# Side-chain swaps in a minibinder against PleD

The target is the response regulator PleD.

Target sequence: MTTKRILIIDDDDGVRDIIQISLEVAAGWEVITACCGTEGLQLAQSEQPDAILLDVMMPDMDGATTFKRLQANPATQQIPTILLTAKAKMSEKQQFIALGVTGVITKPFEAMDLVDQIRTLLRWTN

Starting binder: MSKSSRRRYARYLRILEQLIDLLEYFLRNWRYNRKSERIYKKLVGYIEKFIKRLEEIEEEEKQ

In silico complex, binder last:
């Protein structure tokens, strides 16, 4: 049983807080937080997380731009990334998958379900 | 209460409700150790943070 390290990139401190404590409580995972895309890029490289949760709608550098930069950097391109989005339409989810993200989680989400959703999308075992 | 304040209040209340659900889950599965103690303190700290934010909106409304 291996403890996971997750980087959360979201400008909304309430979303970061609830995700962080949900993963810590339900799975015992370590959580690293970034408040913007630029900080997220730096921390993805320096911290080498097992996965990234990346919000789509952020000021300055949005999630799609952040993801493209993660993919362009050899140091971070292998880190699986799950997008967080309020956009639930199938066509929008397919567009995100076409960018190469590993999965999509729609907001609002239930804190108690989040670990299982992440495990399923990343094909991680309990 | 203004539309902006009402939206912020509803958002913080939803976060607080989920934090309380997590606290209830955590306490039912509690095993005392240093990791559990740190998680408990963090969870209580987040709950206090969002209670304070709700109180601040209520004070603004009294203006």
């Amino acid at each position: 049983m291996t403890t996971k390290r997750i980087l959360i990139i979201d400008d909304d401190d309430g979303v970061r807080d609830i995700i962080q404590i949900s993963l810590e409580v339900a799975a015992g995972w370590e959580v690293i937080t970034a408040c913007c895309g630029t900080e997220g890029l730096q921390l993805a490289q320096s911290e080498q997380p097992d996965a990234i949760l990346l919000d789509v709608m952020m000021p300055d550098m949005d999630g799609a731009t952040t993801f493209k930069r993660l993919q362009a950097n050899p140091a971070t391109q292998q880190i699986p990334t799950i997008l967080l989005t309020a956009k639930a339409k199938m066509s929008e989810k397919q567009q995100f998958i076409a960018l190469g993200v590993t999965g999509v989680i729609t907001k609002p989400f239930e804190a108690m379900d989040l670990v299982d959703q992440i495990r399923t999308l990343l094909r991680w075992t309990n | 209460m203004s539309k902006s304040s009402r939206r912020r209040y509803a958002r913080y209340l939803r976060i607080l409700e989920q934090l309380i659900d997590l606290l209830e889950y955590f306490l039912r599965n509690w095993r005392y150790n240093r990791k559990s103690e740190r998680i408990y303190k963090k969870l209580v700290g987040y709950i206090e943070k969002f209670i304070k934010r709700l109180e601040e909106i209520e004070e603004e409304e009294k203006q």

All structures and effects on binding described here were computed from predicted models of the complex, and none was measured.

## 1. Lys49Pro

In the starting design, which served as the first reference, Lys49 on the binder's second helix formed salt bridges with the target's Asp13 and Asp17. Proline in its place was far inferior by the score.

The variant could not be placed on the target with confidence. Proline removes the positive charge and cannot donate the backbone hydrogen bond that a helix needs, so either defect could have been responsible.

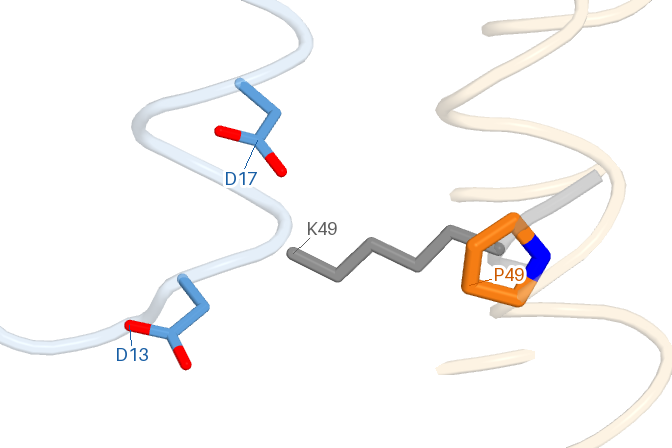
Lys49Pro near Asp13 and Asp17, with the old side chain in gray, the new one in orange and the target's residues in blue. Here and below, any dashes link polar atoms that lie close in one sampled model; some don't hold up in repeat predictions, and the text doesn't count them.

## 2. Leu19Ile

Leu19, on the binder's first helix, rested against the target's Ile18. The modelled interaction got weaker with isoleucine, and the swap was dropped.

Ile19 still reached Ile18, but the binder's Tyr46 lost its hydrogen bond to the target's Gln20. Isoleucine branches at the beta carbon, next to the backbone, and that shape may have shifted the way the helices sat.

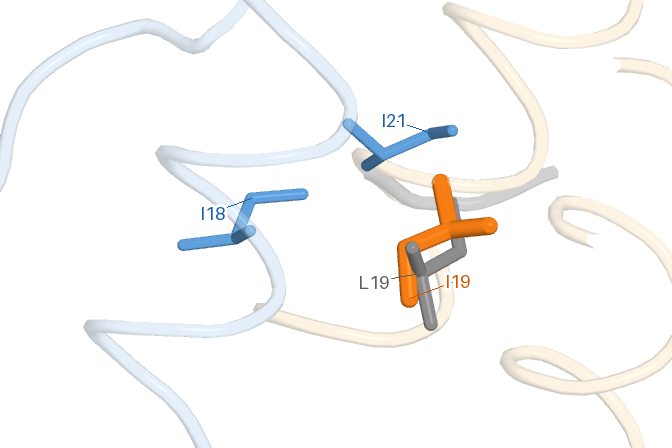
Leu19Ile with the target's Ile18 and Ile21.

## 3. Arg11Asn

Arg11, early in the binder's first helix, paired with Asp12 in a target loop. Asparagine left predicted binding about the same, and the reference was retained.

The shorter, neutral side chain made no lasting contact with the target. The salt bridge was apparently worth little, as is common for charge pairs exposed to water.

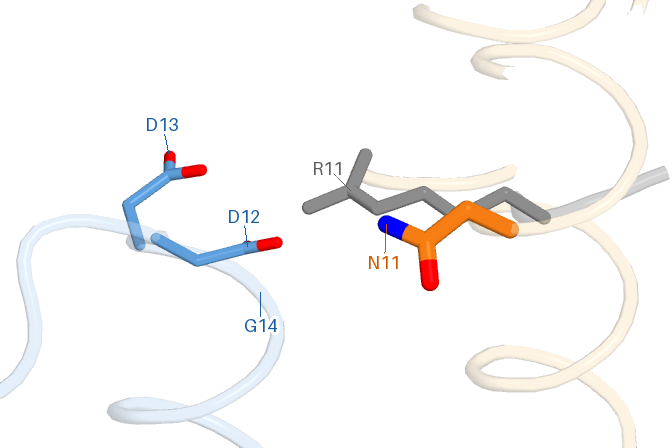
Arg11Asn with the target's Asp12, Asp13 and Gly14.

## 4. Leu22Tyr

The binder's Leu22 sat in the first helix, against the target's Ser22, Ala111 and Met112. Swapping it for tyrosine was predicted to weaken binding severely, so leucine stayed.

No reliable arrangement of the complex emerged. A large, rigid ring with a polar tip was probably a poor match for a space that suited leucine.

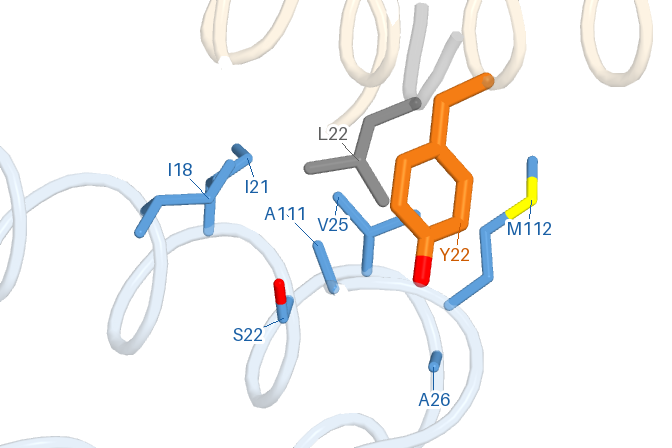
Leu22Tyr among the target's Ile18, Ile21, Ser22, Val25, Ala26, Ala111 and Met112.

## 5. Lys49His

This variant put histidine in place of the binder lysine that bridged to the target's Asp13 and Asp17. By the score it was far inferior to the reference and was discarded.

As with proline, the docking was uncertain. Histidine fits a helix much more easily than proline, but it is shorter than lysine and mostly neutral. Together, the two results suggest that this acidic patch needs a positive charge with enough reach.

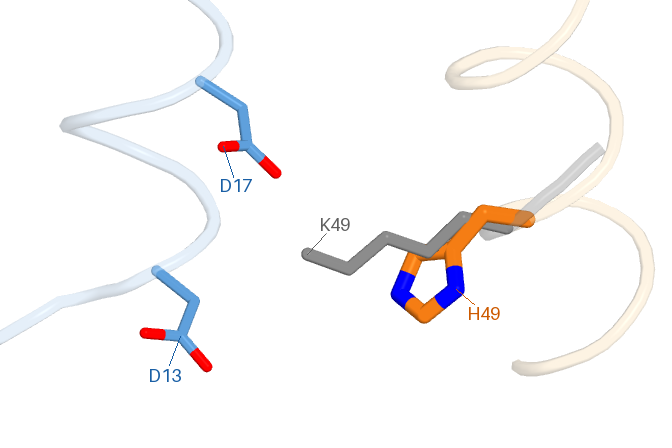
Lys49His with the target's Asp13 and Asp17.

## 6. Arg53Lys

One turn further along the binder's second helix, Arg53 made a salt bridge with the target's Asp13. Lysine was predicted to weaken binding and was not kept.

Lys53 only grazed Asp13, and a new contact between the binder's Leu43 and the target's Val25 did not compensate. Since the charge was conserved, arginine's extra length and broad guanidinium group were the likely advantage.

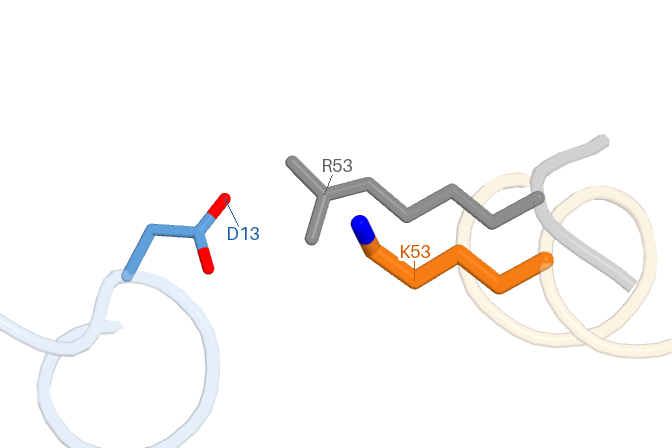
Arg53Lys with the target's Asp13.

## 7. Arg11Phe

Here an aromatic ring replaced the binder's Arg11, the salt-bridge partner of the target's Asp12. The modelled interaction was essentially unchanged, and the starting design remained the reference.

Phe11 lay against the target's Asp12 and Val15, while the binder's Gln18 gained a hydrogen bond to the backbone of the target's Phe109. With arginine, asparagine and phenylalanine all faring alike, this position seemed to contribute little.

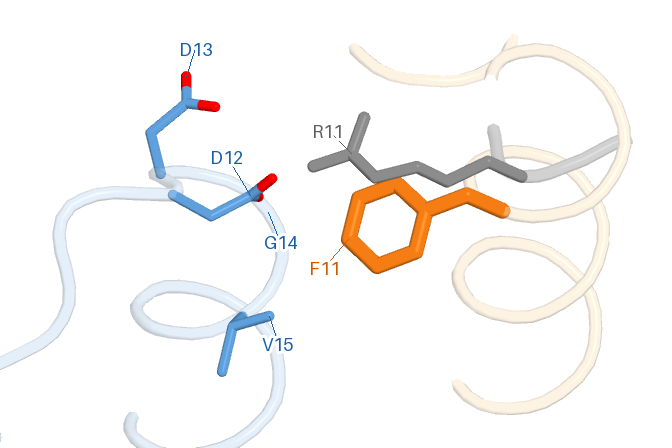
Arg11Phe with the target's Asp12, Asp13, Gly14 and Val15.

## 8. Leu27Ala

Leu27, near the end of the binder's first helix, had no consistent contact with the target. Alanine there was predicted to strengthen binding greatly, and this variant became the reference.

Ala27 did not engage the target either, but its neighbors did. The binder's Tyr25 now touched the target's Ala26, and the binder's loop residue Trp30 settled against the target's Val25 and hydrogen-bonded to its backbone. Removing bulk may have let the helix end and loop lie closer to the target, although the contacts do not show how.

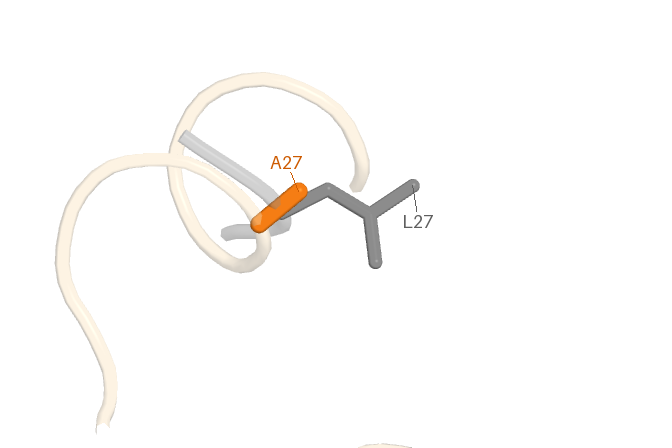
Leu27Ala, with no target residue close enough to be drawn.

## 9. Phe50Glu

Phe50, on the binder's second helix, covered the target's Gly14. With glutamate the modelled interaction got much weaker, so only Leu27Ala was carried forward.

Glu50 held no stable contact with the target, and the neighboring Lys49 lost its salt bridge to the target's Asp13. The swap removed a broad ring and put a negative charge beside an already acidic surface, and both probably hurt.

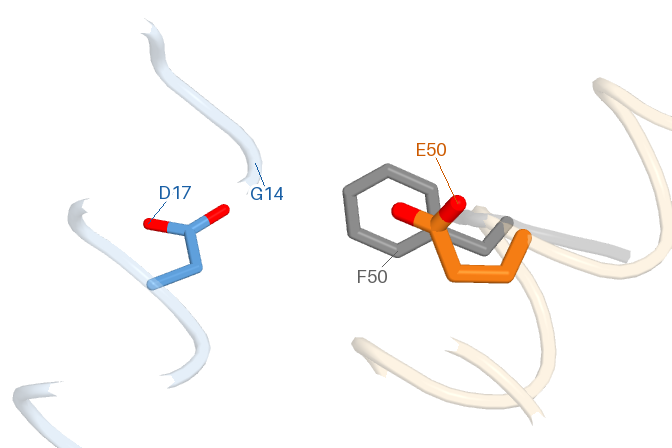
Phe50Glu with the target's Gly14 and Asp17.

## 10. Leu19Val

The binder's Leu19, still leaning on the target's Ile18, was shortened to valine. This variant was far inferior by the score and was set aside.

Val19 hardly reached Ile18, and the binder's Leu22 and Trp30 both lost their hold on the target's Val25. Valine shares isoleucine's beta branch and is also smaller, which could explain why the penalty was heavier this time.

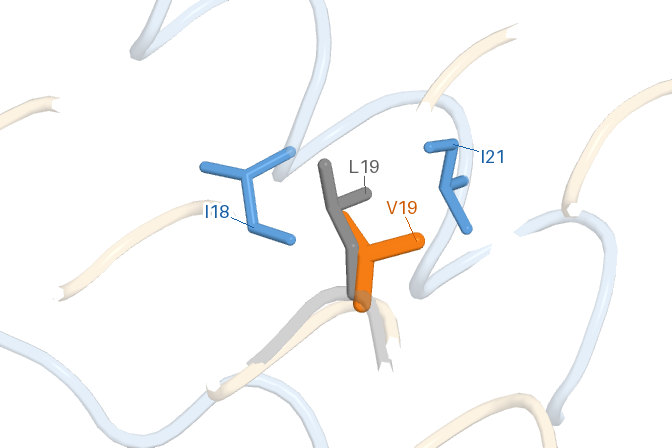
Leu19Val with the target's Ile18 and Ile21.

## 11. Leu22Met

In the Leu27Ala reference, the binder's Leu22 nestled among the target's Ile21, Ser22, Val25, Ala111 and Met112. Methionine was predicted to weaken binding sharply, and the reference stood.

The prediction gave no trustworthy binding mode. Methionine is hydrophobic and close to leucine in volume, so the site probably depended on leucine's compact, forked shape.

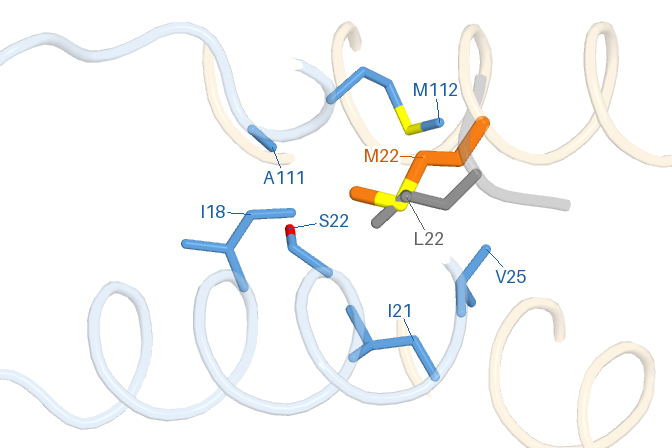
Leu22Met among the target's Ile18, Ile21, Ser22, Val25, Ala111 and Met112.

## 12. Tyr46His

Tyr46, in the binder's second helix, lay across the target's Asp17 and Ile21 and hydrogen-bonded to its Gln20. The modelled interaction became far weaker with histidine, so tyrosine was retained.

His46 still touched both residues but made its hydrogen bond to Asp17. The binder's Ile15 gained contact with the target's Ile18, while the binder's Trp30 came away from the target's Val25 and Gly28. The smaller, more polar ring probably covered Ile21 less well and fell short of Gln20.

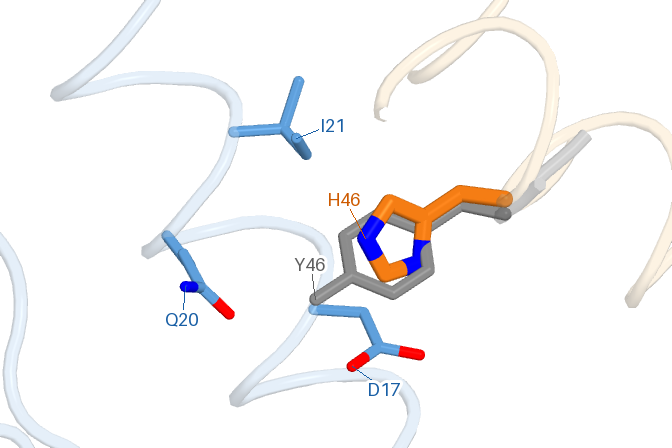
Tyr46His with the target's Asp17, Gln20 and Ile21.

## 13. Phe50Tyr

This swap added a hydroxyl to the binder's Phe50, the ring over the target's Gly14. The variant was superior by the score and became the reference, now carrying Leu27Ala+Phe50Tyr.

Tyr50 lay against the target's Asp17 instead and hydrogen-bonded to it. Tyrosine keeps the aromatic bulk and offers the carboxylate a donor, which likely explains why it suited a site where glutamate did not.

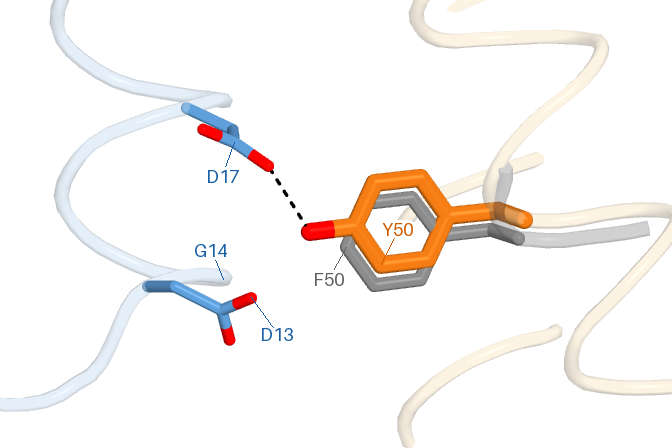
Phe50Tyr with the target's Asp13, Gly14 and Asp17.

## 14. Ile39Ser

Ile39, early in the binder's second helix, pressed against the target's Glu24. Serine brought a large drop in predicted binding and was not adopted.

Ser39 merely brushed the target's Ile21, Glu24 and Val25. The binder's Arg11 gained a salt bridge to the target's Asp13, but its Gln18 lost contact with the target's Ile18, its Leu22 left the target's Val25, and its Trp30 lost the backbone hydrogen bond there. Such scattered losses suggest that isoleucine's bulk helped seat the whole binder.

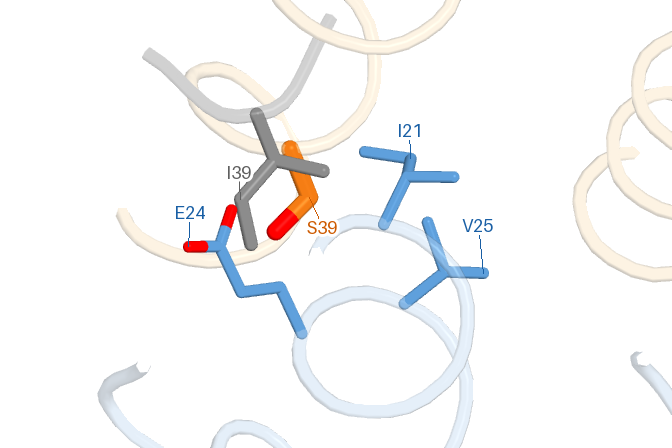
Ile39Ser with the target's Ile21, Glu24 and Val25.

## 15. Leu22Met

Methionine was tried at binder position 22 in the Leu27Ala+Phe50Tyr reference, where leucine still touched the target's Ile21, Ser22, Val25, Ala111 and Met112. The result was again far inferior by the score, and leucine stayed.

This time the complex could be interpreted. Met22 kept Ile21, Ser22 and Met112 but lost Val25 and Ala111. The binder's Gln18 also let go of the target's Ala111, backbone hydrogen bond included, and its Tyr25 left the target's Ala26. An unbranched chain apparently could not fill the site in all the directions that leucine did.

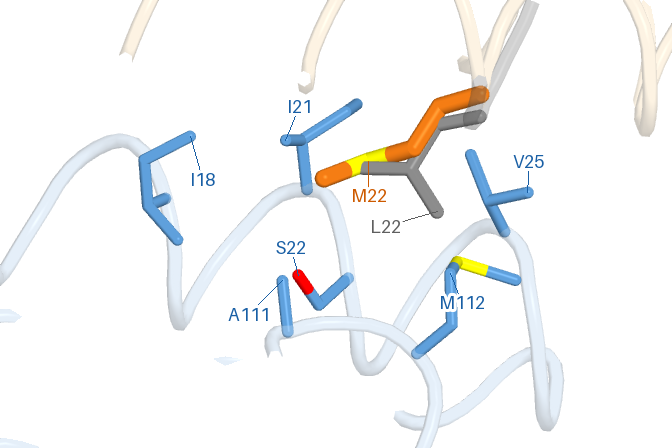
Leu22Met among the target's Ile18, Ile21, Ser22, Val25, Ala111 and Met112.

## 16. Leu19Met

Methionine replaced the binder's Leu19, which was in contact with the target's Ile18. Predicted binding hardly moved, and the reference was kept.

Met19 touched the target's Asp17, Ile18 and Ile21, and the binder's Tyr46 gained a hydrogen bond to Asp17, without any net benefit. Like leucine, and unlike isoleucine or valine, methionine has no beta branch and favors helices, which may be why it was tolerated.

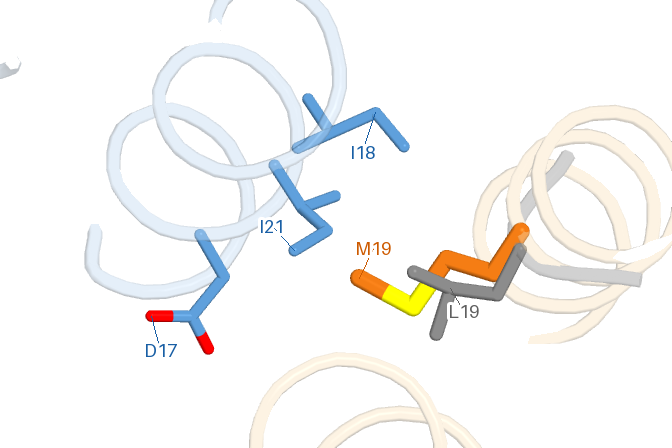
Leu19Met with the target's Asp17, Ile18 and Ile21.

## The final design

The best design was Leu27Ala+Phe50Tyr. It was far superior to the start by the score, and its interface was predicted with confidence.

Final binder: MSKSSRRRYARYLRILEQLIDLLEYFARNWRYNRKSERIYKKLVGYIEKYIKRLEEIEEEEKQ

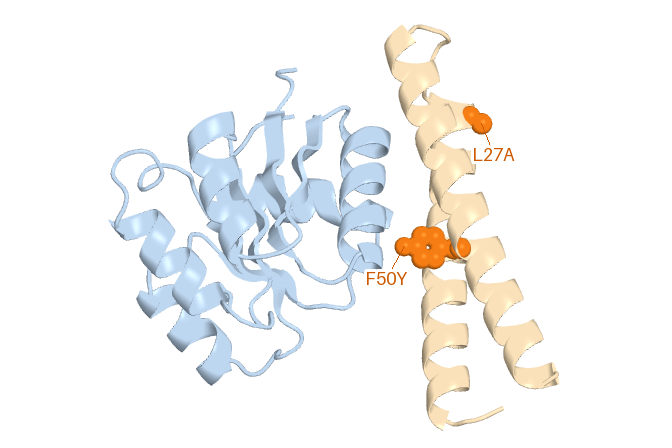
The final complex, with the target in pale blue, the binder in pale orange and the side chains that differ from the start as orange spheres.

## What this target wants from a binder

The predictions favor closely fitted hydrophobic side chains along the target's Ile18, Ile21 and Val25 and beside its Ala111 and Met112. Binder position 22 did best with leucine, and both tyrosine and methionine were costly. Position 19 accepted leucine or methionine but not beta-branched residues. Isoleucine's bulk was preferred to serine at 39, and tyrosine to histidine at 46, where it spanned the target's Asp17, Gln20 and Ile21.

Opposite the target's acidic Asp13 and Asp17, the models favor long cations and a hydrogen-bond donor: Lys49, Arg53 and Tyr50 on the binder. Proline or histidine at 49, lysine at 53 and an acid at 50 are best avoided. Binder position 11, by contrast, could give up its salt bridge with little predicted effect.

Finally, the predictions favor alanine over leucine at binder position 27. It did not touch the target itself, but with it the binder's Tyr25 and Trp30 closed onto the target's Ala26 and Val25.